# Mutating a nanobody against ribosomal protein bS6

A methionine lies on the β-sheet of bS6, a small ribosomal subunit protein from Cyanobacteriota, in a nonpolar patch bordered by charged side chains. The starting nanobody was modelled with its CDR2 over this patch and its framework against a neighbouring loop.

Target sequence: MTHDPYYETMYILRPDIPEEEVESHLTKYRDMLVEAGAEVLDNQMRGKRRLAYPIAKHKEGIYVQLSHNGDGQHVAVLEKAMRLSEDVIRYLTVKQEGPLPAPRVMPGSEAAQQQQAEAAASAD

Starting nanobody: QLQLVESGGGLVQAGGSMRLSCAASRNSLFDYTGWHRQAPGKQRELVAKIILGVITYADSVKGRFTISRDNTKNTVYLQMNSLKVEDTAVYYCAAITPDDTTLYWGQGTQVTVSS

Modelled complex:
């Protein structure tokens, strides 16, 4: 296993987007990265969550985690598409130090774990 | 410029617990906060992070470490339980604010776990 750095993009879709269109975004950005020569390491819908602060009067958003790696130029391609999208209300790309955490493969499991972690963070 | 100051490190026996704190120099919302560590002779690695409110842990610390945030004190914590000798490292706090995509780093705090 390598401890090589990778890129993580968290993006947020407006909360009133239809679920089919959410899936369309997950597919679009994955395919876009592959066409740019990047490797897609993880592509997970994290669900509708409360925003840390309102964005365009929204108090919630649909969060998607996209982990990827490439020559660095792939990040600009991805972020340009997100910046131009009317559905993406926020995004952040961080060059992350490894190792890559194991992917979450069961949506119910991930939701339960995240809910517990968020409750702990909020209690503080 | 944002300044981050870690505290709470020191010497602890294996199996013990320790809580690290990271204080920010001004009141700010954080789009990213994270704890990273670097053991002697190793690359720096992620321990725990919060990206836009979503928490992720490195596999090596899941179930033992908890990242949390106290927004009233602009402070991020790392609670470390069931410490192991391999957790010995310098622990760094990192953050990104909404208006600045620069990743700011603290100077680090040493954690030494003795057997």
């Amino acid at each position: 296993m390598t401890h090589d750095p990778y890129y993580e993009t968290m993006y947020i879709l407006r909360p009133d987007i239809p679920e089919e269109e959410v899936e369309s975004h997950l597919t679009k950005y994955r395919d876009m990265l592959v066409e740019a020569g990047a490797e897609v390491l993880d592509n997970q819908m994290r669900g509708k969550r409360r925003l840390a602060y309102p964005i365009a009067k929204h108090k919630e958003g649909i969060y998607v985690q996209l982990s990827h790696n490439g020559d660095g130029q792939h990040v600009a391609v991805l972020e340009k598409a997100m910046r131009l999208s009317e559905d993406v209300i926020r995004y952040l790309t961080v060059k992350q130090e490894g190792p890559l955490p194991a992917p979450r493969v069961m949506p119910g499991s991930e939701a339960a774990q995240q809910q517990q972690a968020e409750a702990a963070a909020s209690a503080d | 410029q944002l300044q981050l100051v870690e505290s709470g490190g020191g010497l602890v026996q294996a199996g013990g617990s320790m809580r690290l704190s990271c204080a920010a120099s001004r009141n700010s919302l954080f789009d990213y906060t994270g704890w990273h560590r670097q053991a002697p002779g190793k690359q720096r690695e992620l321990v725990a992070k919060i990206i836009l409110g979503v928490i992720t842990y490195a596999d090596s610390v899941k179930g033992r470490f908890t990242i949390s945030r106290d927004n009233t004190k602009n402070t991020v914590y790392l609670q470390m339980n069931s410490l192991k000798v391999e957790d010995t490292a310098v622990y760094y706090c990192a953050a990104i604010t909404p208006d600045d995509t620069t990743l700011y780093w603290g100077q680090g705090t040493q954690v030494t776990v003795s057997s």

Nothing here was measured: the structures were predicted, and every verdict on binding was inferred from them. Residues are numbered sequentially along each chain, not by an antibody scheme. At each step, a script mutated the best design so far, called the baseline.

## Step 1: D31→I

D31→I in CDR1 was predicted to weaken binding. The aspartate had formed a salt bridge with target R90, whereas isoleucine lay against target L92 and the pose shifted. The new nonpolar contact probably did not repay the lost charge pair, and D31 stayed.

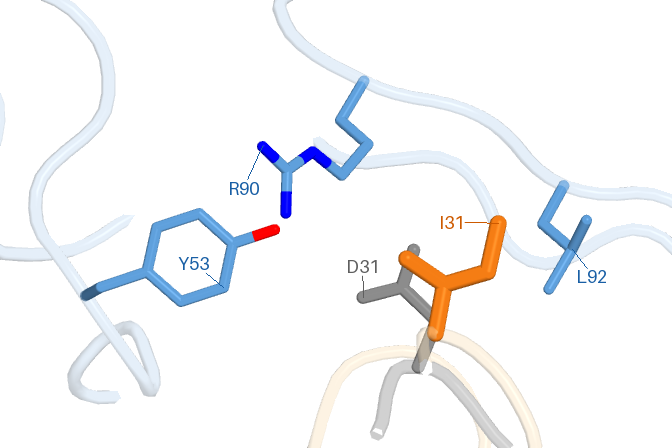
D31→I near target Y53, R90 and L92, with the old side chain in gray, the new one in orange and target residues in blue. The close-ups each come from a single predicted structure, whose polar contacts are dashed; a bond that most other predictions lack is treated as absent in the text.

## Step 2: L52→E + I55→P

The CDR2 pair L52→E + I55→P was predicted to be severely damaging. Binder L52 had nestled among target M10, I12, R90 and L92, while I55 only grazed target R46. The variant could not be placed reliably and was dropped. A charge in the nonpolar patch or a proline constraining the backbone could each have been responsible.

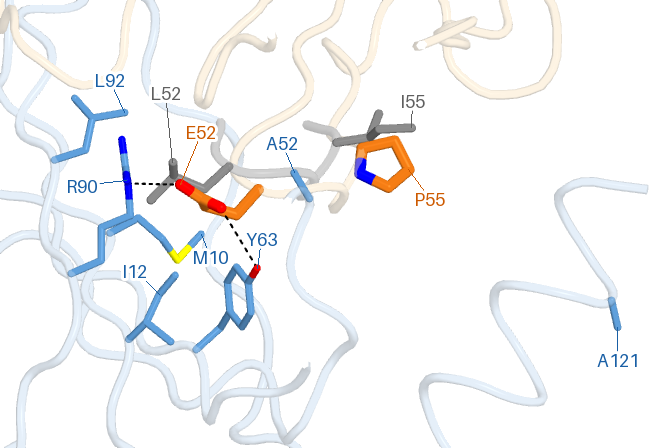
L52→E + I55→P, with target residues including M10, I12, Y63, R90 and L92.

## Step 3: T56→Y

T56→Y in CDR2 was predicted to be neutral. Threonine had rested on target P101. Tyrosine instead reached target M10, R46 and Q65, hydrogen bonding to the last two, and binder I51 gained contact with target L92. The added contacts brought no evident advantage, so the baseline stood.

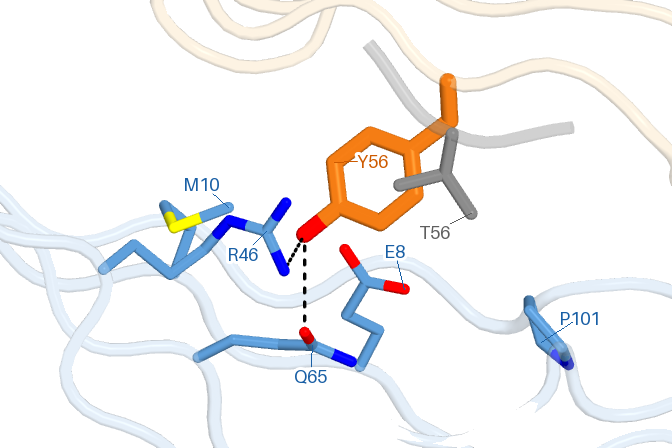
T56→Y among target E8, M10, R46, Q65 and P101.

## Step 4: L29→I + P98→A

Together, L29→I + P98→A were predicted to be tolerated, without a gain. In CDR1, isoleucine leaned on target Y53 as leucine had. In CDR3, proline had brushed target R90, and alanine brushed both R90 and Y53. Binder V54 also picked up target R46. The interface was much as before, and neither mutation was kept.

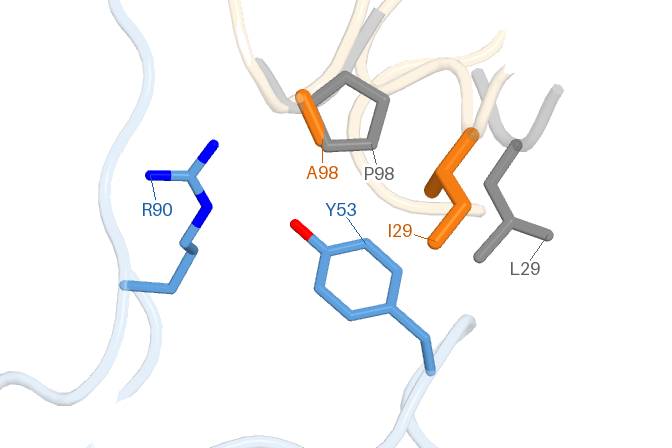
L29→I + P98→A beside target Y53 and R90.

## Step 5: T101→R

T101→R in CDR3 was predicted to strengthen binding. Threonine had made no consistent contact, but arginine formed a salt bridge with E79 on a target helix. Its length and positive charge plausibly suited this acidic edge of the site. R101 entered the baseline.

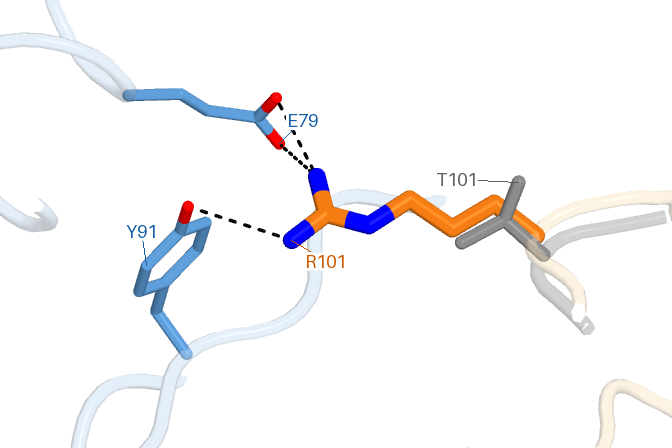
T101→R with target E79 and Y91.

## Step 6: L52→F + P98→A

The combination L52→F + P98→A was predicted to be beneficial. Phenylalanine kept leucine's contacts with target M10, I12, R90 and L92 and its backbone hydrogen bond to target Y63, while adding packing against Y63 and Y91. In CDR3, proline had rested on target Y53 in this baseline, whereas alanine only skimmed Y53 and R90.

The ring may have filled the patch more fully, or losing proline may have relaxed CDR3, but this step could not separate the two. Both mutations were carried forward.

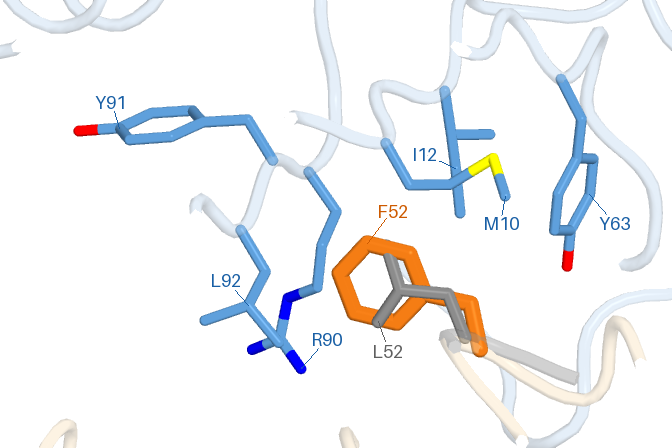
L52→F against target M10, I12, Y63, R90, Y91 and L92.

## Step 7: F52→L

The reversion F52→L was predicted to be neutral. Leucine gave up packing against target Y63 but held the other contacts, including the backbone hydrogen bond, and binder K49 gained contact with target Q96. The ring therefore seemed dispensable with A98 present, which argued against crediting it alone for step 6. The baseline retained F52.

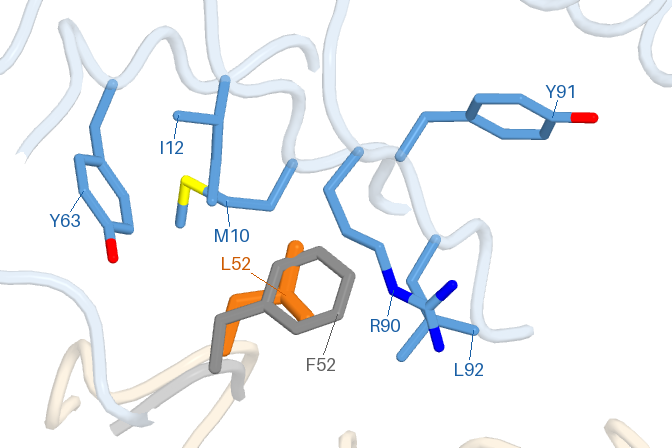
F52→L amid target M10, I12, Y63, R90, Y91 and L92.

## Step 8: R101→E

Reversing a CDR3 charge with R101→E was expected to hurt. In this baseline, arginine only lightly touched target E79 and Y91. Glutamate found no lasting partner, although binder K49 gained a hydrogen bond to target Q96. Repulsion from target E79 was a possible cause, and R101 remained.

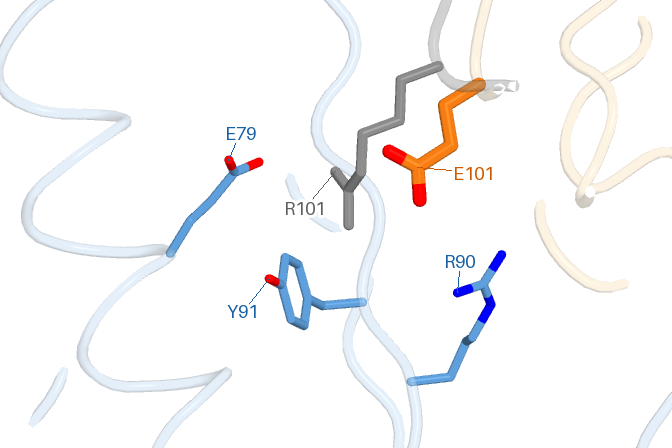
R101→E near target E79, R90 and Y91.

## Step 9: I51→R + Y57→V

I51→R + Y57→V, both in CDR2, were predicted to be strongly deleterious. Arginine preserved isoleucine's packing against target E8 and M10, adding a salt bridge to E8 and a hydrogen bond to its backbone. Valine lost tyrosine's faint contact with target P101. Elsewhere, binder K49 gained packing and a hydrogen bond with target Q96, while binder D59 lost its bond to the backbone of target A102.

Burying arginine may have cost more than its new bonds returned, or Y57 may have supported the nanobody's own structure. The contacts did not settle this, and the pair was discarded.

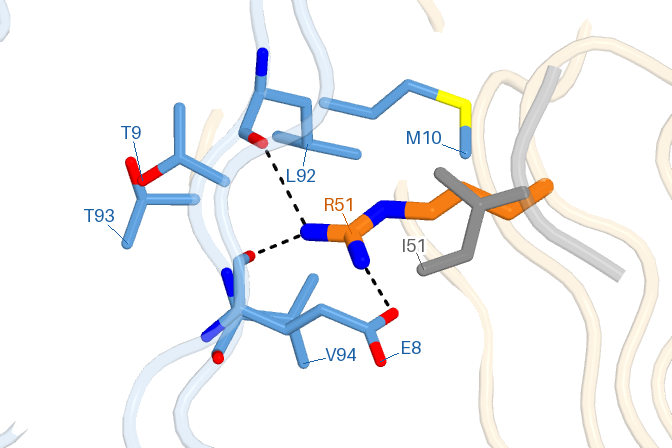
I51→R with target residues including E8, M10, L92 and V94.

## Step 10: Y32→R

Y32→R in CDR1 was predicted to weaken binding greatly. Tyrosine had lain against target V94 and hydrogen bonded to target Q96, and with arginine no trustworthy pose emerged. A flexible, charged chain was presumably a poor substitute for a flat ring with a polar tip. Y32 was retained.

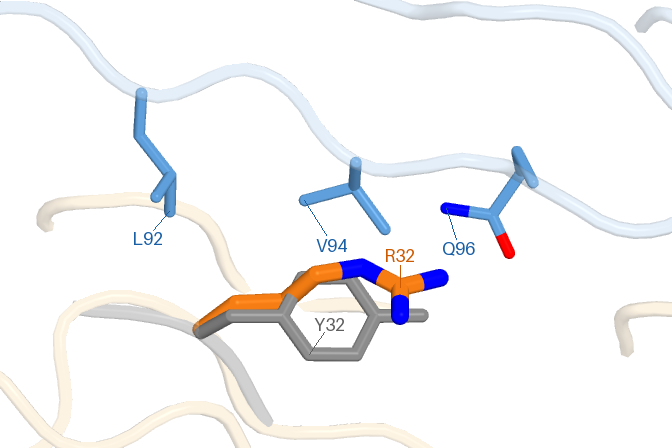
Y32→R, with the variant overlaid on the earlier design's pose, near target L92, V94 and Q96.

## Step 11: Y32→D

Y32→D was expected to hurt badly. Aspartate was probably too short and polar to reproduce tyrosine's contacts with target V94 and Q96, and the binding mode again became uncertain. That both charges fared poorly suggested that the position favored an uncharged packing surface. The baseline was unchanged.

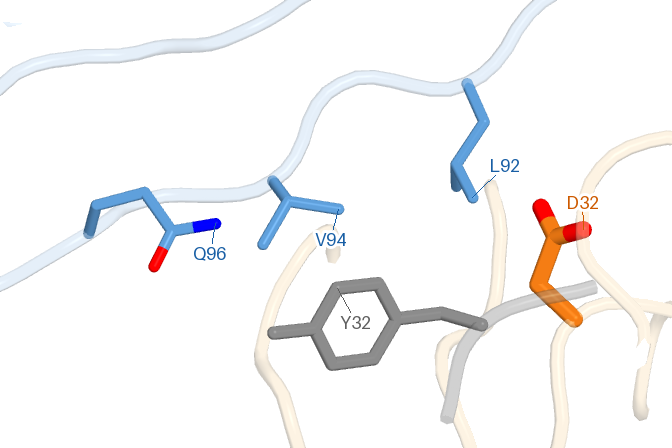
Y32→D beside target L92, V94 and Q96.

## Step 12: I55→M

I55→M in CDR2 was predicted to be tolerated, with no benefit. Both side chains made only glancing contact with target R46, so this nonpolar exchange apparently had little to act on. It was not adopted.

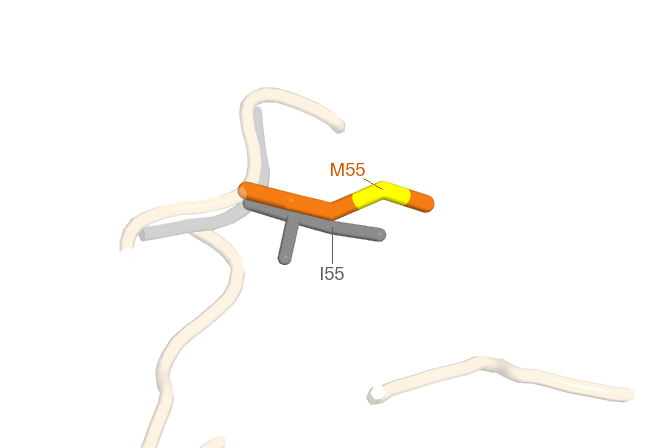
I55→M, with no target residue close enough to be drawn.

## Step 13: K49→L

K49→L in CDR2 was predicted to be deleterious. Lysine had formed a salt bridge with target E8, whereas leucine simply rested against target Q96. Leaving that glutamate without its positive partner was the likely cost, and K49 stayed.

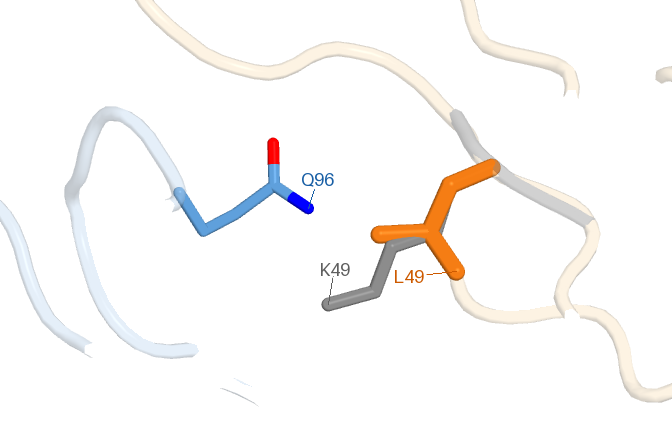
K49→L near target Q96, with the old binder overlaid on the new pose.

## Step 14: K49→R + F52→E

K49→R + F52→E was predicted to be damaging. Arginine maintained the salt bridge to target E8 and hydrogen bonded to target Q65, but came close to the like charge of target R46. Glutamate paired with target R90 and still touched I12 and Y63, yet lost target M10, Y91 and L92 and the backbone hydrogen bond to Y63. Binder D59 gained contact with target P101.

Repulsion, lost nonpolar packing or both could have outweighed the new salt bridge. Neither mutation was kept.

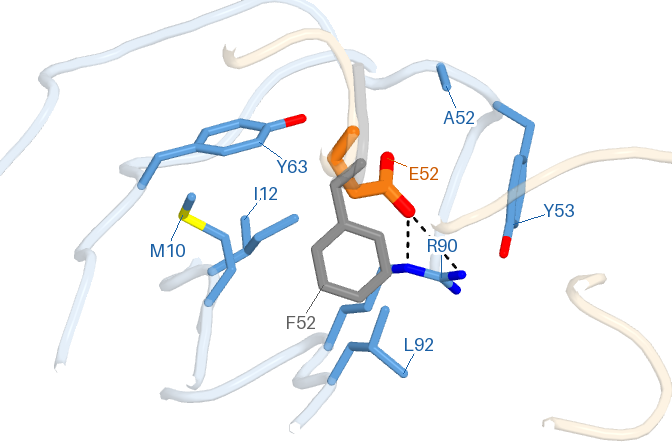
F52→E with target residues including M10, I12, Y63, R90 and L92.

## Step 15: L29→V + F52→P

The pair L29→V + F52→P was predicted to weaken binding sharply. Binder L29 had leaned on target Y53, and F52 had covered the patch around target M10. The variant gave no dependable pose and was set aside. Proline offers less surface and lacks a backbone NH, making it a plausible culprit, but shortening residue 29 could also have contributed.

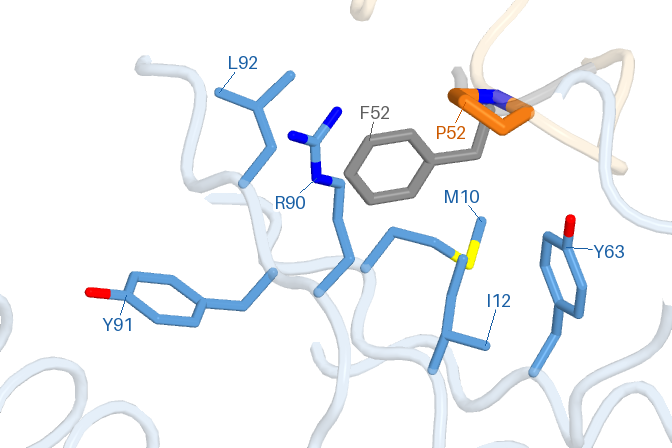
F52→P, with the variant overlaid on the earlier design's pose, among target M10, I12, Y63, R90, Y91 and L92.

## Step 16: R101→H

R101→H was expected neither to help nor to hurt. Histidine made no persistent contact, where arginine had grazed target E79 and Y91. The salt bridge from step 5 thus appeared unnecessary in this baseline. Histidine's advantage over glutamate, which also lacked contacts, may have come from avoiding a negative charge near target E79. The baseline kept R101.

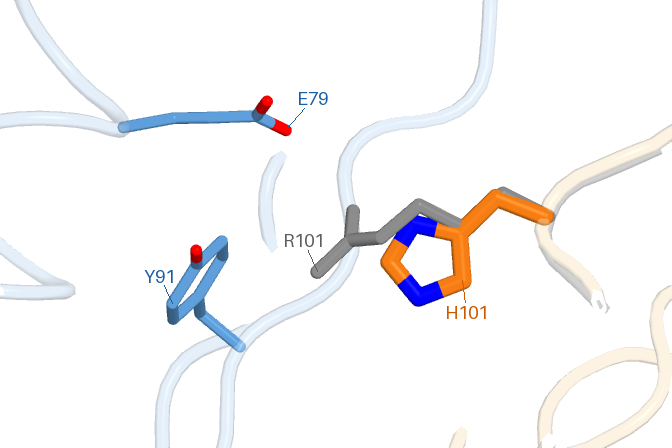
R101→H beside target E79 and Y91.

## Step 17: I51→M

I51→M in CDR2 was predicted to be advantageous. Methionine held isoleucine's contacts with target E8 and M10 and extended to target L92, while binder R101 settled against target Y91. The longer, unbranched side chain probably fitted the sheet more closely without bringing a charge into it. M51 joined the baseline.

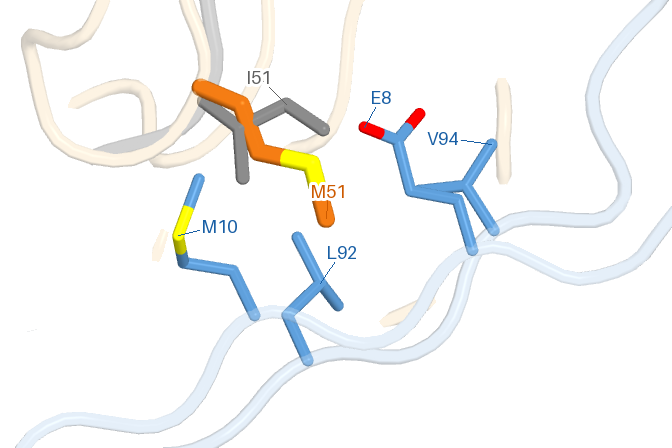
I51→M against target E8, M10, L92 and V94.

## Step 18: F52→L

With M51 present, F52→L was predicted to be neutral. Leucine lost packing against target Y63 and Y91 but kept M10, I12, R90 and L92, along with the backbone hydrogen bond to Y63. Binder M51 gained target V94, and binder R101 lost a hydrogen bond to the backbone of target Y91. Either large nonpolar residue seemed adequate, and F52 stayed.

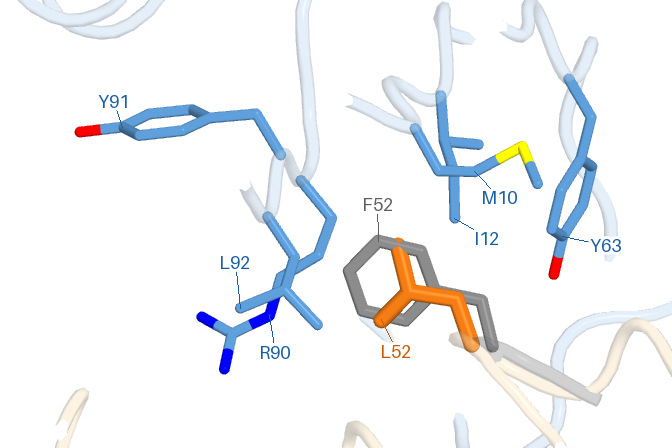
F52→L with target M10, I12, Y63, R90, Y91 and L92.

## The resulting design: I51→M + L52→F + P98→A + T101→R

The best design overall was the baseline set at step 17. Its interface was modelled with confidence, and its mutations together were predicted to be strongly beneficial relative to the start.

Final nanobody: QLQLVESGGGLVQAGGSMRLSCAASRNSLFDYTGWHRQAPGKQRELVAKIMFGVITYADSVKGRFTISRDNTKNTVYLQMNSLKVEDTAVYYCAAITADDRTLYWGQGTQVTVSS

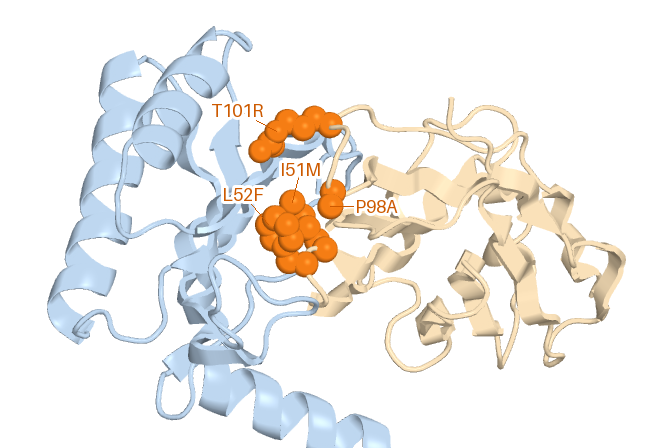
The whole final complex, with the target in pale blue, the binder in pale orange and the side chains that differ from the start as orange spheres.

## What this target wants from a binder

The predictions favored large nonpolar side chains over target M10, I12 and L92. Methionine was preferred to isoleucine at binder position 51, while phenylalanine and leucine served about equally at 52, each with a backbone hydrogen bond to target Y63. Nearby, binder Y32 combined packing against target V94 with a hydrogen bond to Q96.

Around this core, they favored complementary charges: binder D31 opposite target R90, and binder K49 opposite target E8. At binder position 101, arginine improved on threonine and histidine did about as well as arginine. Binder A98, whose backbone bonded to target R90 in the final model, was never introduced alone. Positions 55 and 56 accepted methionine and tyrosine, respectively, without gain. Framework residues H36, R44 and L46 held target Q96 to G98 in both the starting and final models, but went untested.

The predictions argued against charged residues at binder position 32, nonpolar replacements for D31 or K49, and glutamate at 101. Variants with arginine at 51, glutamate at 52, or proline at 52 or 55 also fared poorly, though each carried a second mutation. A new salt bridge was no guarantee of stronger predicted binding, and the favored designs kept the centre nonpolar and the charges at its rim.